# Editing an antibody against a DUF86 domain-containing protein

The target is a DUF86 domain-containing protein from Pseudomonadota.

Target sequence: MERDPRSFLWDARTSADAILRYTAGKTEAAYLADDMLRAAVERHFEIIGEALNRLAKTAPDIAARIPELARAVAFRNLLIHGYATVDDPTVWRTTQEDVPGLRAIVAALLAELGDMPGPQTA

Starting antibody Fv, with VH and VL each numbered sequentially: VH: EVQLVQSGAEVKKPGESLKISCKGSGYNFAVYAIAWVRQMPGKGLEWMGMIMPALSLIRYSPSFQGQVTISADKSITTAYLQWSSLKASDTAMYYCAREDEEAGREKWYWGQGTLVTVSS VL: DIVMTQTPLSSPVTLGQPASISCRSSQSLLNSFGNNKLSWLQQRPGQPPRLLIYKASNRESGVPDRFSGSGAGTDFTLKISRVEAEDVGVYYCMQLLQVPRTFGGGTKVEIK

A model of the two together, with the target as the first chain:
């Protein structure tokens, strides 16, 4: 599981989808007013960044095909180290401006690599 | 292995400019914060500020805001600390350190230090 | 800014005897995940600082088990159960809850 790059791509896509679902039909003002929504979104950014960081360590050739990877990993690191006392409007903007593109790239790579049938695909 | 290698010791006069460097290797430089820490002779440690290169994010301690400039060049995995006009009170040891983000561990890596001496 | 207060400023100890260093913060260092964002650093003479303890009580890899950290919230303690000659140096607590990061004033441990 940990060695298959498809599992990290799948985790990233699944969390990107959750962010898009949770923010669908919401305004920035609604996001800023809802502490449960903010916590859930931040948690999914942490999952995305961790998955992509592990992808970069285990399959760097695949990771190199994700232009936003460094920003996603740095964003997770920002959130976990308390620098993100920070800027809920920036987190909101990231959900709207960056997550759709990241999701699309990850989904395309998963489609190219196929389903996760097990370790025989290497 | 993670390494932070700093530029060599500097002897300067008041009013001169200076830029010291911290080169990181053995990790993805752009996604981790690099901090600068000052230690005046015989004194304790002072956090000056940090940069996270992938986000172009820079934060300064209020005591150092406007006194120094922190920057980085991702292409050569190097962070910088810079003065436009040195004062004798800038005489100190300067460390760079990587603030660790690995899986809940707060492992810190320190450079060897750069001694800056500012005297007439 | 979070103020970090360390005591004692100097701790002369006989080889093989314990040392205890206290650190107090001006506000709780407990984050929303339940972690106390407090680290202990050792600086041997002529060397850069070295991490000993993170999250108040977790010993960094390669740190001898005679070093232990305890405490929570605003009050933290570093203990050395049996001081050895190599333990001479200055010890700092550091808070990692927020920026700017802040340090205690340091405690010099020396052999008497």
């Amino acid at each position: 599981m940990e060695r298959d790059p498809r599992s990290f791509l799948w985790d990233a896509r699944t969390s990107a989808d959750a962010i898009l679902r949770y923010t669908a039909g919401k305004t920035e003002a609604a996001y800023l007013a809802d502490d449960m929504l903010r916590a859930a979104v931040e948690r999914h950014f942490e999952i995305i960044g961790e998955a992509l960081n592990r992808l970069a360590k285990t399959a760097p050739d695949i990771a190199a095909r994700i232009p936003e990877l460094a920003r996603a990993v740095a964003f997770r690191n920002l959130l976990i180290h308390g620098y993100a006392t920070v800027d809920d409007p920036t987190v909101w903007r990231t959900t709207q401006e960056d997550v759709p593109g990241l999701r699309a790239i990850v989904a395309a790579l998963l489609a190219e690599l196929g389903d996760m049938p097990g370790p025989q695909t290497a | 292995e993670v390494q932070l290698v700093q530029s060599g010791a500097e002897v300067k006069k008041p009013g001169e400019s200076l830029k010291i460097s911290c080169k990181g290797s053995g990790y993805n430089f752009a996604v981790y914060a690099i901090a600068w820490v000052r230690q005046m002779p015989g004194k304790g440690l002072e956090w000056m500020g940090m940069i996270m290169p992938a986000l172009s994010l820079i934060r300064y301690s209020p005591s150092f805001q406007g006194q120094v400039t922190i920057s980085a060049d991702k292409s050569i995995t190097t962070a910088y600390l810079q003065w436009s006009s040195l004062k004798a009170s800038d005489t100190a040891m300067y460390y760079c350190a990587r603030e660790d983000e690995e899986a809940g561990r707060e492992k810190w890596y320190w450079g060897q230090g750069t001694l800056v001496t500012v005297s007439s | 800014d979070i103020v970090m207060t360390q005591t004692p400023l100097s701790s002369p100890v006989t080889l093989g005897q314990p040392a205890s260093i206290s650190c107090r913060s001006s506000q709780s260092l407990l984050n929303s995940f339940g972690n106390n964002k407090l680290s202990w650093l050792q600086q041997r003479p002529g060397q850069p600082p070295r991490l000993l303890i993170y999250k108040a009580s977790n010993r960094e890899s390669g740190v001898p088990d005679r070093f232990s950290g305890s405490g929570a919230g605003t009050d933290f303690t570093l203990k050395i159960s049996r001081v050895e000659a190599e333990d001479v140096g200055v010890y700092y607590c550091m808070q990692l809850l927020q920026v700017p990061r802040t340090f205690g004033g340091g405690t010099k441990v020396e052999i008497k």

Every structure and binding outcome here is computed rather than measured.

## The heavy-chain face

Problem: What happens with M to F at position 52 and D to L at position 100, in VH CDR-H2 and CDR-H3?

Solution: The pair is predicted to be deleterious. In the baseline, VH M52 nestles against target A74, N77, L78 and Y83, while VH D100 grazes H81. The variant cannot be placed reliably, and neither edit can be blamed alone.

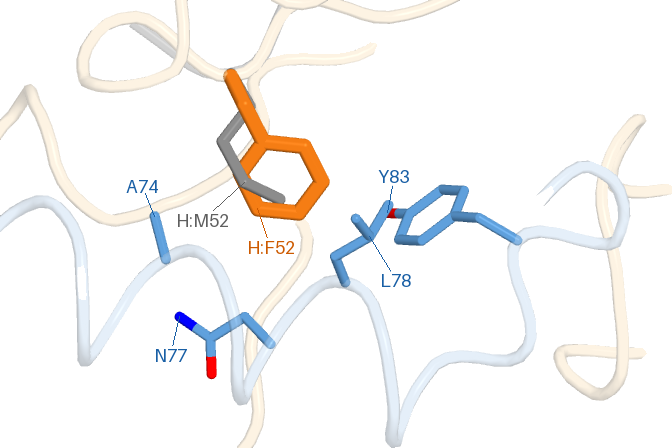
M to F at VH position 52, with the old side chain gray, the new one orange, and target A74, N77, L78 and Y83 blue. Throughout, dashed lines are the polar contacts of just the one model drawn; some don't hold up in repeat predictions, and the text doesn't count them.

Problem: How does V to K at position 31, in VH CDR-H1, fare?

Solution: It is predicted to be deleterious. VH V31 touches target A70, V73 and A74 and makes a backbone hydrogen bond to N77. A charge probably suits this nonpolar patch poorly, though lysine's placement is uncertain.

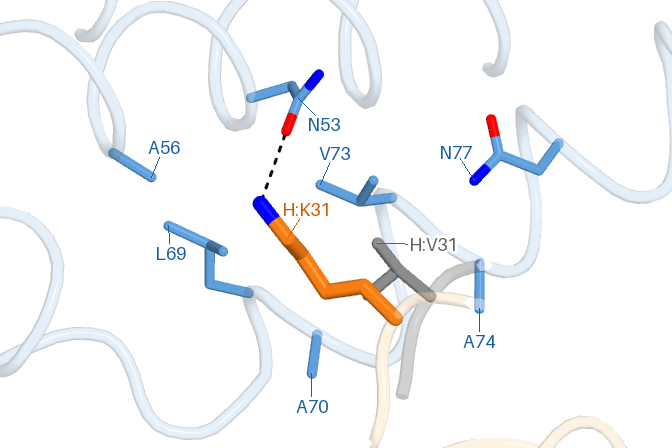
V to K at VH position 31, near target A70, V73, A74 and N77.

Problem: What about V to Y at position 31 of VH?

Solution: This edit is predicted to be neutral, so valine stays. Tyrosine keeps the backbone bond and the contacts with target A70 and V73, trading A74 for L69. Its ring apparently offers comparable nonpolar packing.

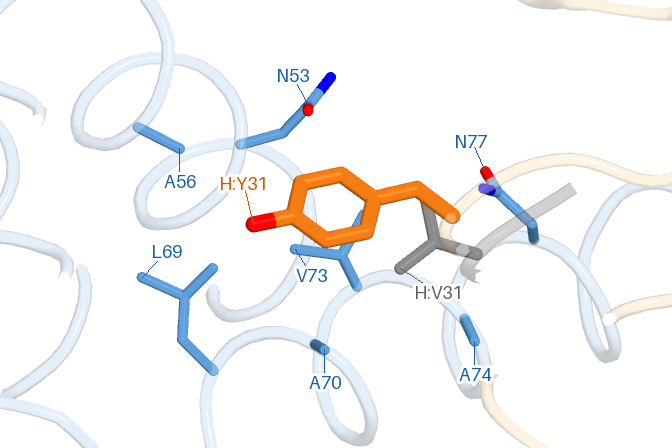
V to Y at VH position 31, near target L69, A70, V73, A74 and N77.

Problem: What does L to M at position 57, in VH CDR-H2, do?

Solution: The swap is predicted to be deleterious. VH L57 rests against target L78. Branched leucine may fit better than flexible methionine, but the variant gives no dependable structure to check.

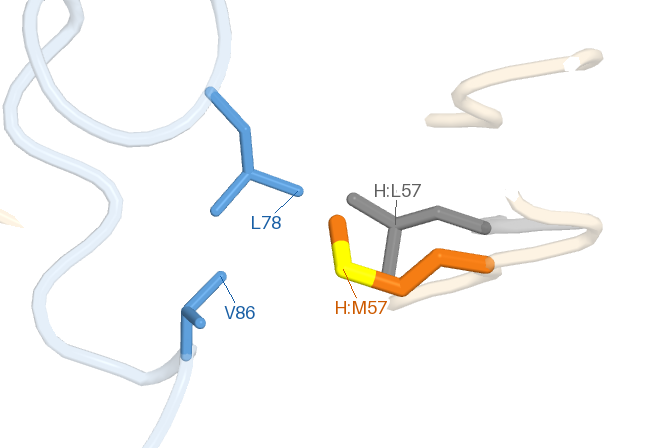
L to M at VH position 57, beside target L78 and V86.

Problem: What follows from M to Y at position 50 and E to Q at position 101, in VH CDR-H2 and CDR-H3?

Solution: Together they are predicted to be deleterious. VH M50 meets target Y83, while VH E101 touches I80 and forms a backbone hydrogen bond to R76. The new arrangement is too uncertain to reveal a cause.

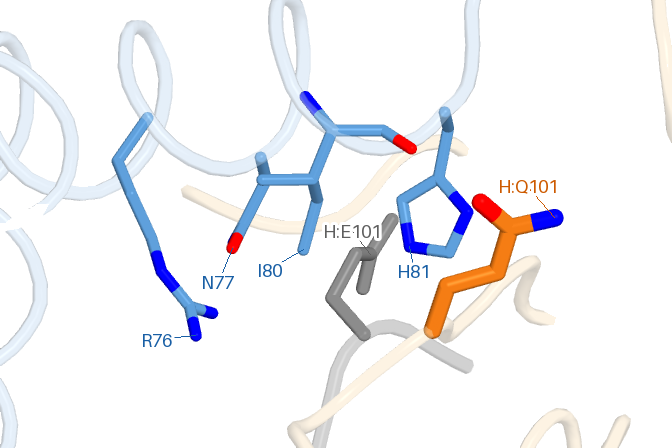
E to Q at VH position 101, overlaid on the baseline pose, with target R76, N77, I80 and H81.

## The helical surface

Problem: How does F to R at position 33, in VL CDR-L1, compare?

Solution: Arginine is predicted to be beneficial and joins the baseline. Phenylalanine only brushes target E46, whereas arginine forms a salt bridge with it. That pairing seems to outweigh the like charge of nearby target R43, along with the loss of VH M52's contact with L78 and VH E101's bond to R76.

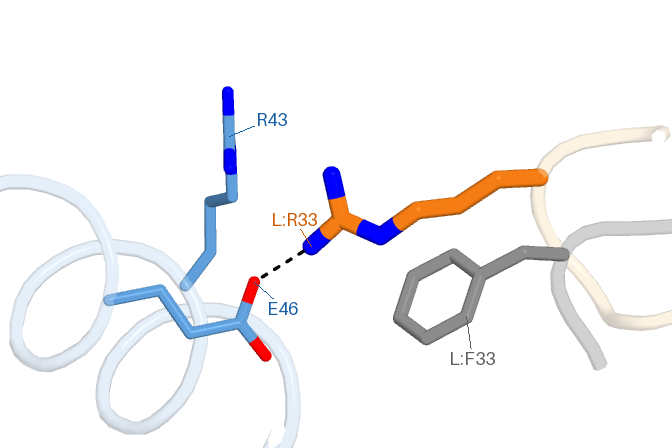
F to R at VL position 33, beside target R43 and E46.

Problem: What is the effect of A to E at position 54, in VH CDR-H2?

Solution: The edit is predicted to be strongly beneficial and is carried forward. Alanine reaches only target A70. Glutamate lies along A70, R71 and A74 and adds a backbone hydrogen bond to R71. Elsewhere, VH Y32 gains a hydrogen bond to target N53, VH L57 reaches A84, and VH E101 regains its bond to R76. Broader contact plausibly explains the gain.

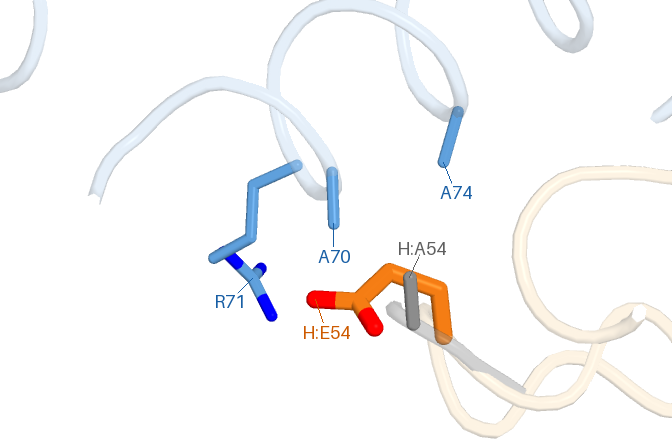
A to E at VH position 54, with target A70, R71 and A74.

Problem: What comes of Y to W at position 32, in VH CDR-H1?

Solution: Tryptophan is predicted to be deleterious. Both rings lean on target N77, but only tyrosine hydrogen-bonds to N53, suggesting that its hydroxyl matters more than ring size.

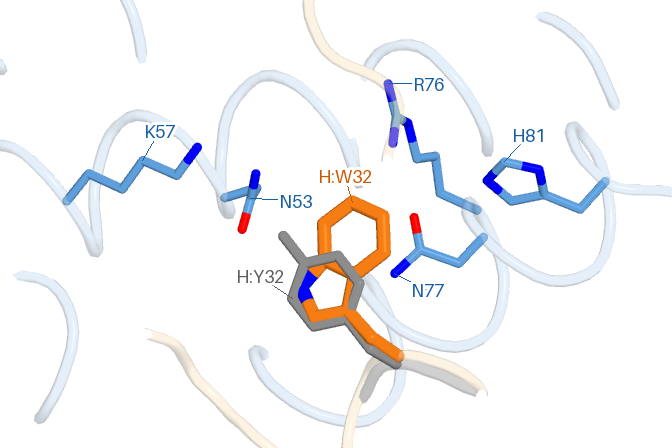
Y to W at VH position 32, with target N53 and N77 among its neighbors.

Problem: How do M to L at position 52, in VH CDR-H2, and L to T at position 96, in VL CDR-L3, fare together?

Solution: The pair is predicted to be beneficial, and both enter the baseline. VH M52 touches target A74, N77 and Y83, while leucine keeps only A74. VL position 96 skims target H81 before and after. These contacts do not explain the gain, and the trial isolates neither edit.

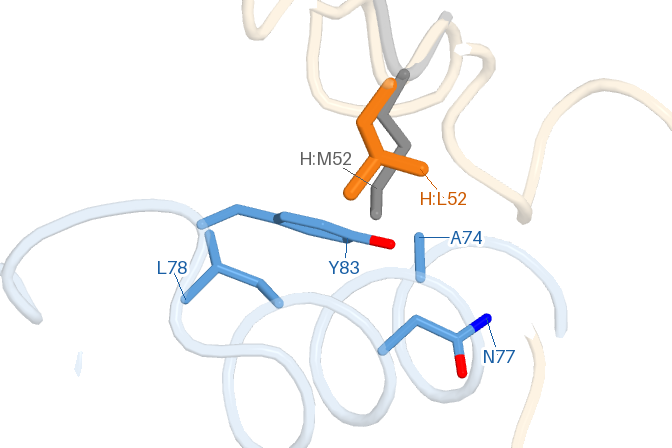
M to L at VH position 52, near target A74, N77, L78 and Y83.

Problem: What does L to Y at position 55, in VH CDR-H2, bring?

Solution: It is predicted to be strongly deleterious. Leucine sits against target A74 and L78. Tyrosine leaves L78, contacts R71, A74 and F75, and hydrogen-bonds to R71's backbone. Other gains include a salt bridge from VH E54 to target R71, but VH E99 loses its hydrogen bond and packing with H81. The larger ring may shift the interface at that contact's expense.

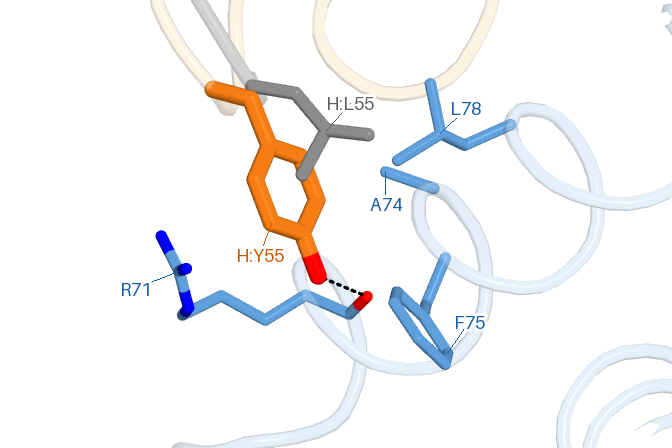
L to Y at VH position 55, with target R71, A74, F75 and L78.

## The target's loop and charged side chains

Problem: What happens with E to K at position 102, in VH CDR-H3, plus R to Q at position 101, in VL CDR-L3?

Solution: This combination is predicted to be deleterious. VH E102 forms a salt bridge with target K57, whereas the like-charged lysine finds no lasting partner. VL R101's hydrogen bond to the backbone of target H81 gives way to a glancing contact with Y83, and VH E99 loses its packing against Y83. Either edit could be responsible.

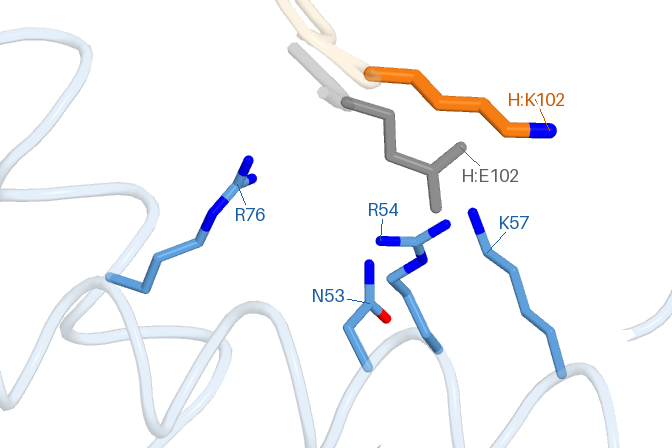
E to K at VH position 102, near target N53, R54, K57 and R76.

Problem: And M to F at position 50 with E to R at position 102, both in VH?

Solution: These edits are predicted to be strongly deleterious. Phenylalanine keeps methionine's contact with target Y83, but arginine forfeits the K57 salt bridge. VH Y32's bond to target N53 is among the other losses. A positive charge at VH position 102 looks unfavorable, although neither trial tests it alone.

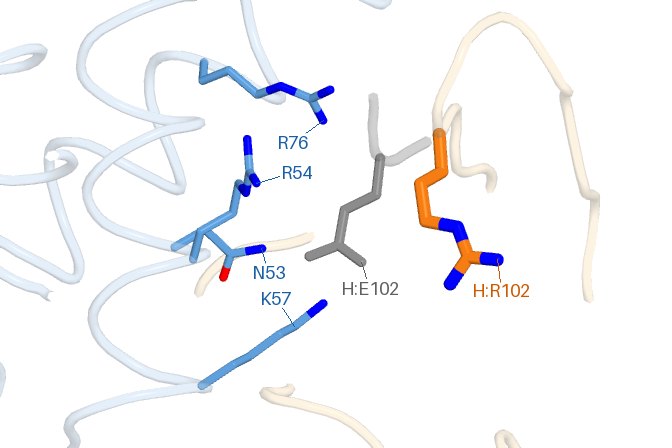
E to R at VH position 102, near target N53, R54, K57 and R76.

Problem: What results from R to G at position 59, in VH CDR-H2, and R to K at position 101 of VL?

Solution: The predicted effect is strongly deleterious. Glycine gives up VH R59's faint contacts with target Y83 and A84. VL K101 stays positive but merely grazes H81 and Y83, without the backbone bond. VH E99 also lets go of target H81, though VH E106 bonds to it and VH E101 gains a salt bridge with R76. Arginine's hydrogen-bonding geometry may matter, or glycine may loosen CDR-H2.

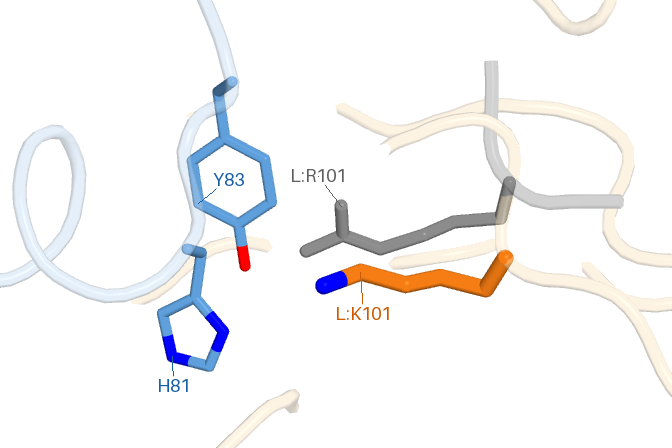
R to K at VL position 101, beside target H81 and Y83.

Problem: How does A to M at position 33, in VH CDR-H1, turn out?

Solution: Methionine is predicted to be strongly deleterious. Alanine touches only target Y83, and methionine adds N77 and H81. Despite further gains nearby, VH L57 loses target A84 and VL R33 stops packing against R43. The added bulk may disturb how the antibody sits.

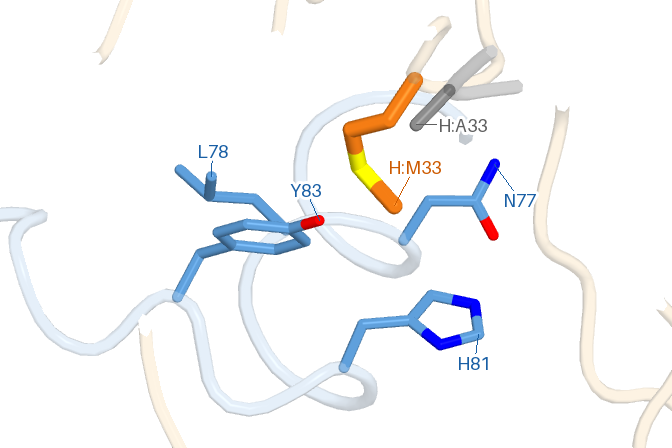
A to M at VH position 33, with target N77, L78, H81 and Y83.

Problem: What about L to E at position 57 of VH with R to H at position 33 of VL?

Solution: Jointly they are predicted to be strongly deleterious. VH E57 keeps leucine's contact with target L78 but loses A84, and VL H33 replaces the salt bridge to E46 with a hydrogen bond. Both a charge against nonpolar L78 and the lost ion pair could contribute.

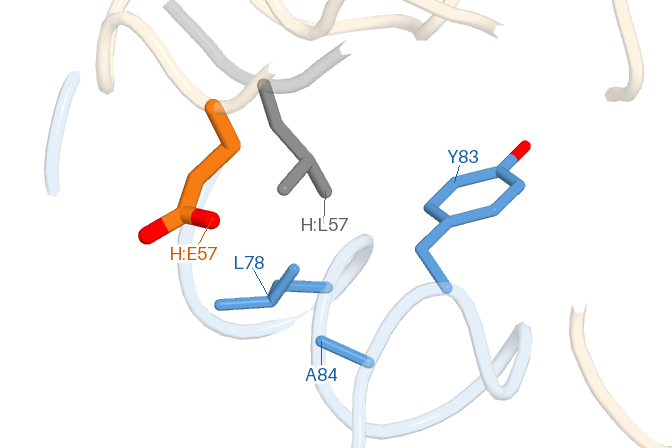
L to E at VH position 57, near target L78, Y83 and A84.

## The whole interface

The best design carries A to E at position 54 and M to L at position 52 in VH, plus F to R at position 33 and L to T at position 96 in VL. Its modelled interface is confident and ranks far above the start.

Final sequence: VH: EVQLVQSGAEVKKPGESLKISCKGSGYNFAVYAIAWVRQMPGKGLEWMGMILPELSLIRYSPSFQGQVTISADKSITTAYLQWSSLKASDTAMYYCAREDEEAGREKWYWGQGTLVTVSS VL: DIVMTQTPLSSPVTLGQPASISCRSSQSLLNSRGNNKLSWLQQRPGQPPRLLIYKASNRESGVPDRFSGSGAGTDFTLKISRVEAEDVGVYYCMQTLQVPRTFGGGTKVEIK

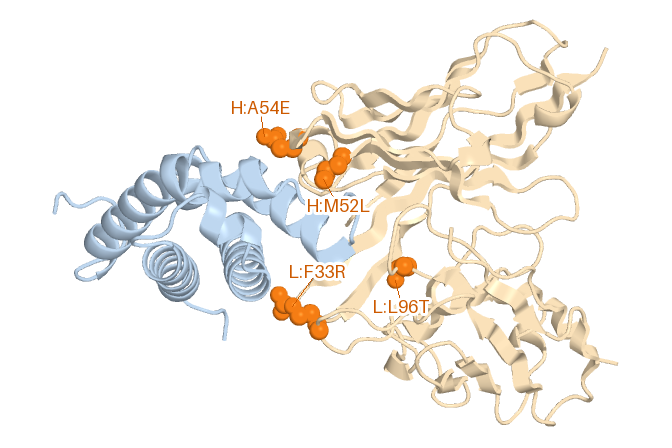
The final complex, with the target pale blue, the binder pale orange and the edited side chains as orange spheres.

Along the target's A70 to L78 stretch, the predictions favor nonpolar packing: valine or tyrosine at VH position 31, and leucines at VH positions 55 and 57. VH L52 is supported only together with VL T96. Around target Y83, they favor a small VH A33, alongside VH M50 and VL V99.

The favored polar arrangement sets VH E54 along target R71, VL R33 opposite E46 and VH E102 opposite K57. Hydrogen bonds join VH Y32 to target N53, and both VH E99 and VL R101 to H81.

The predictions argue against charges on the nonpolar patches, extra bulk at VH positions 33 and 55, and edits that gain contacts by sacrificing these polar pairings.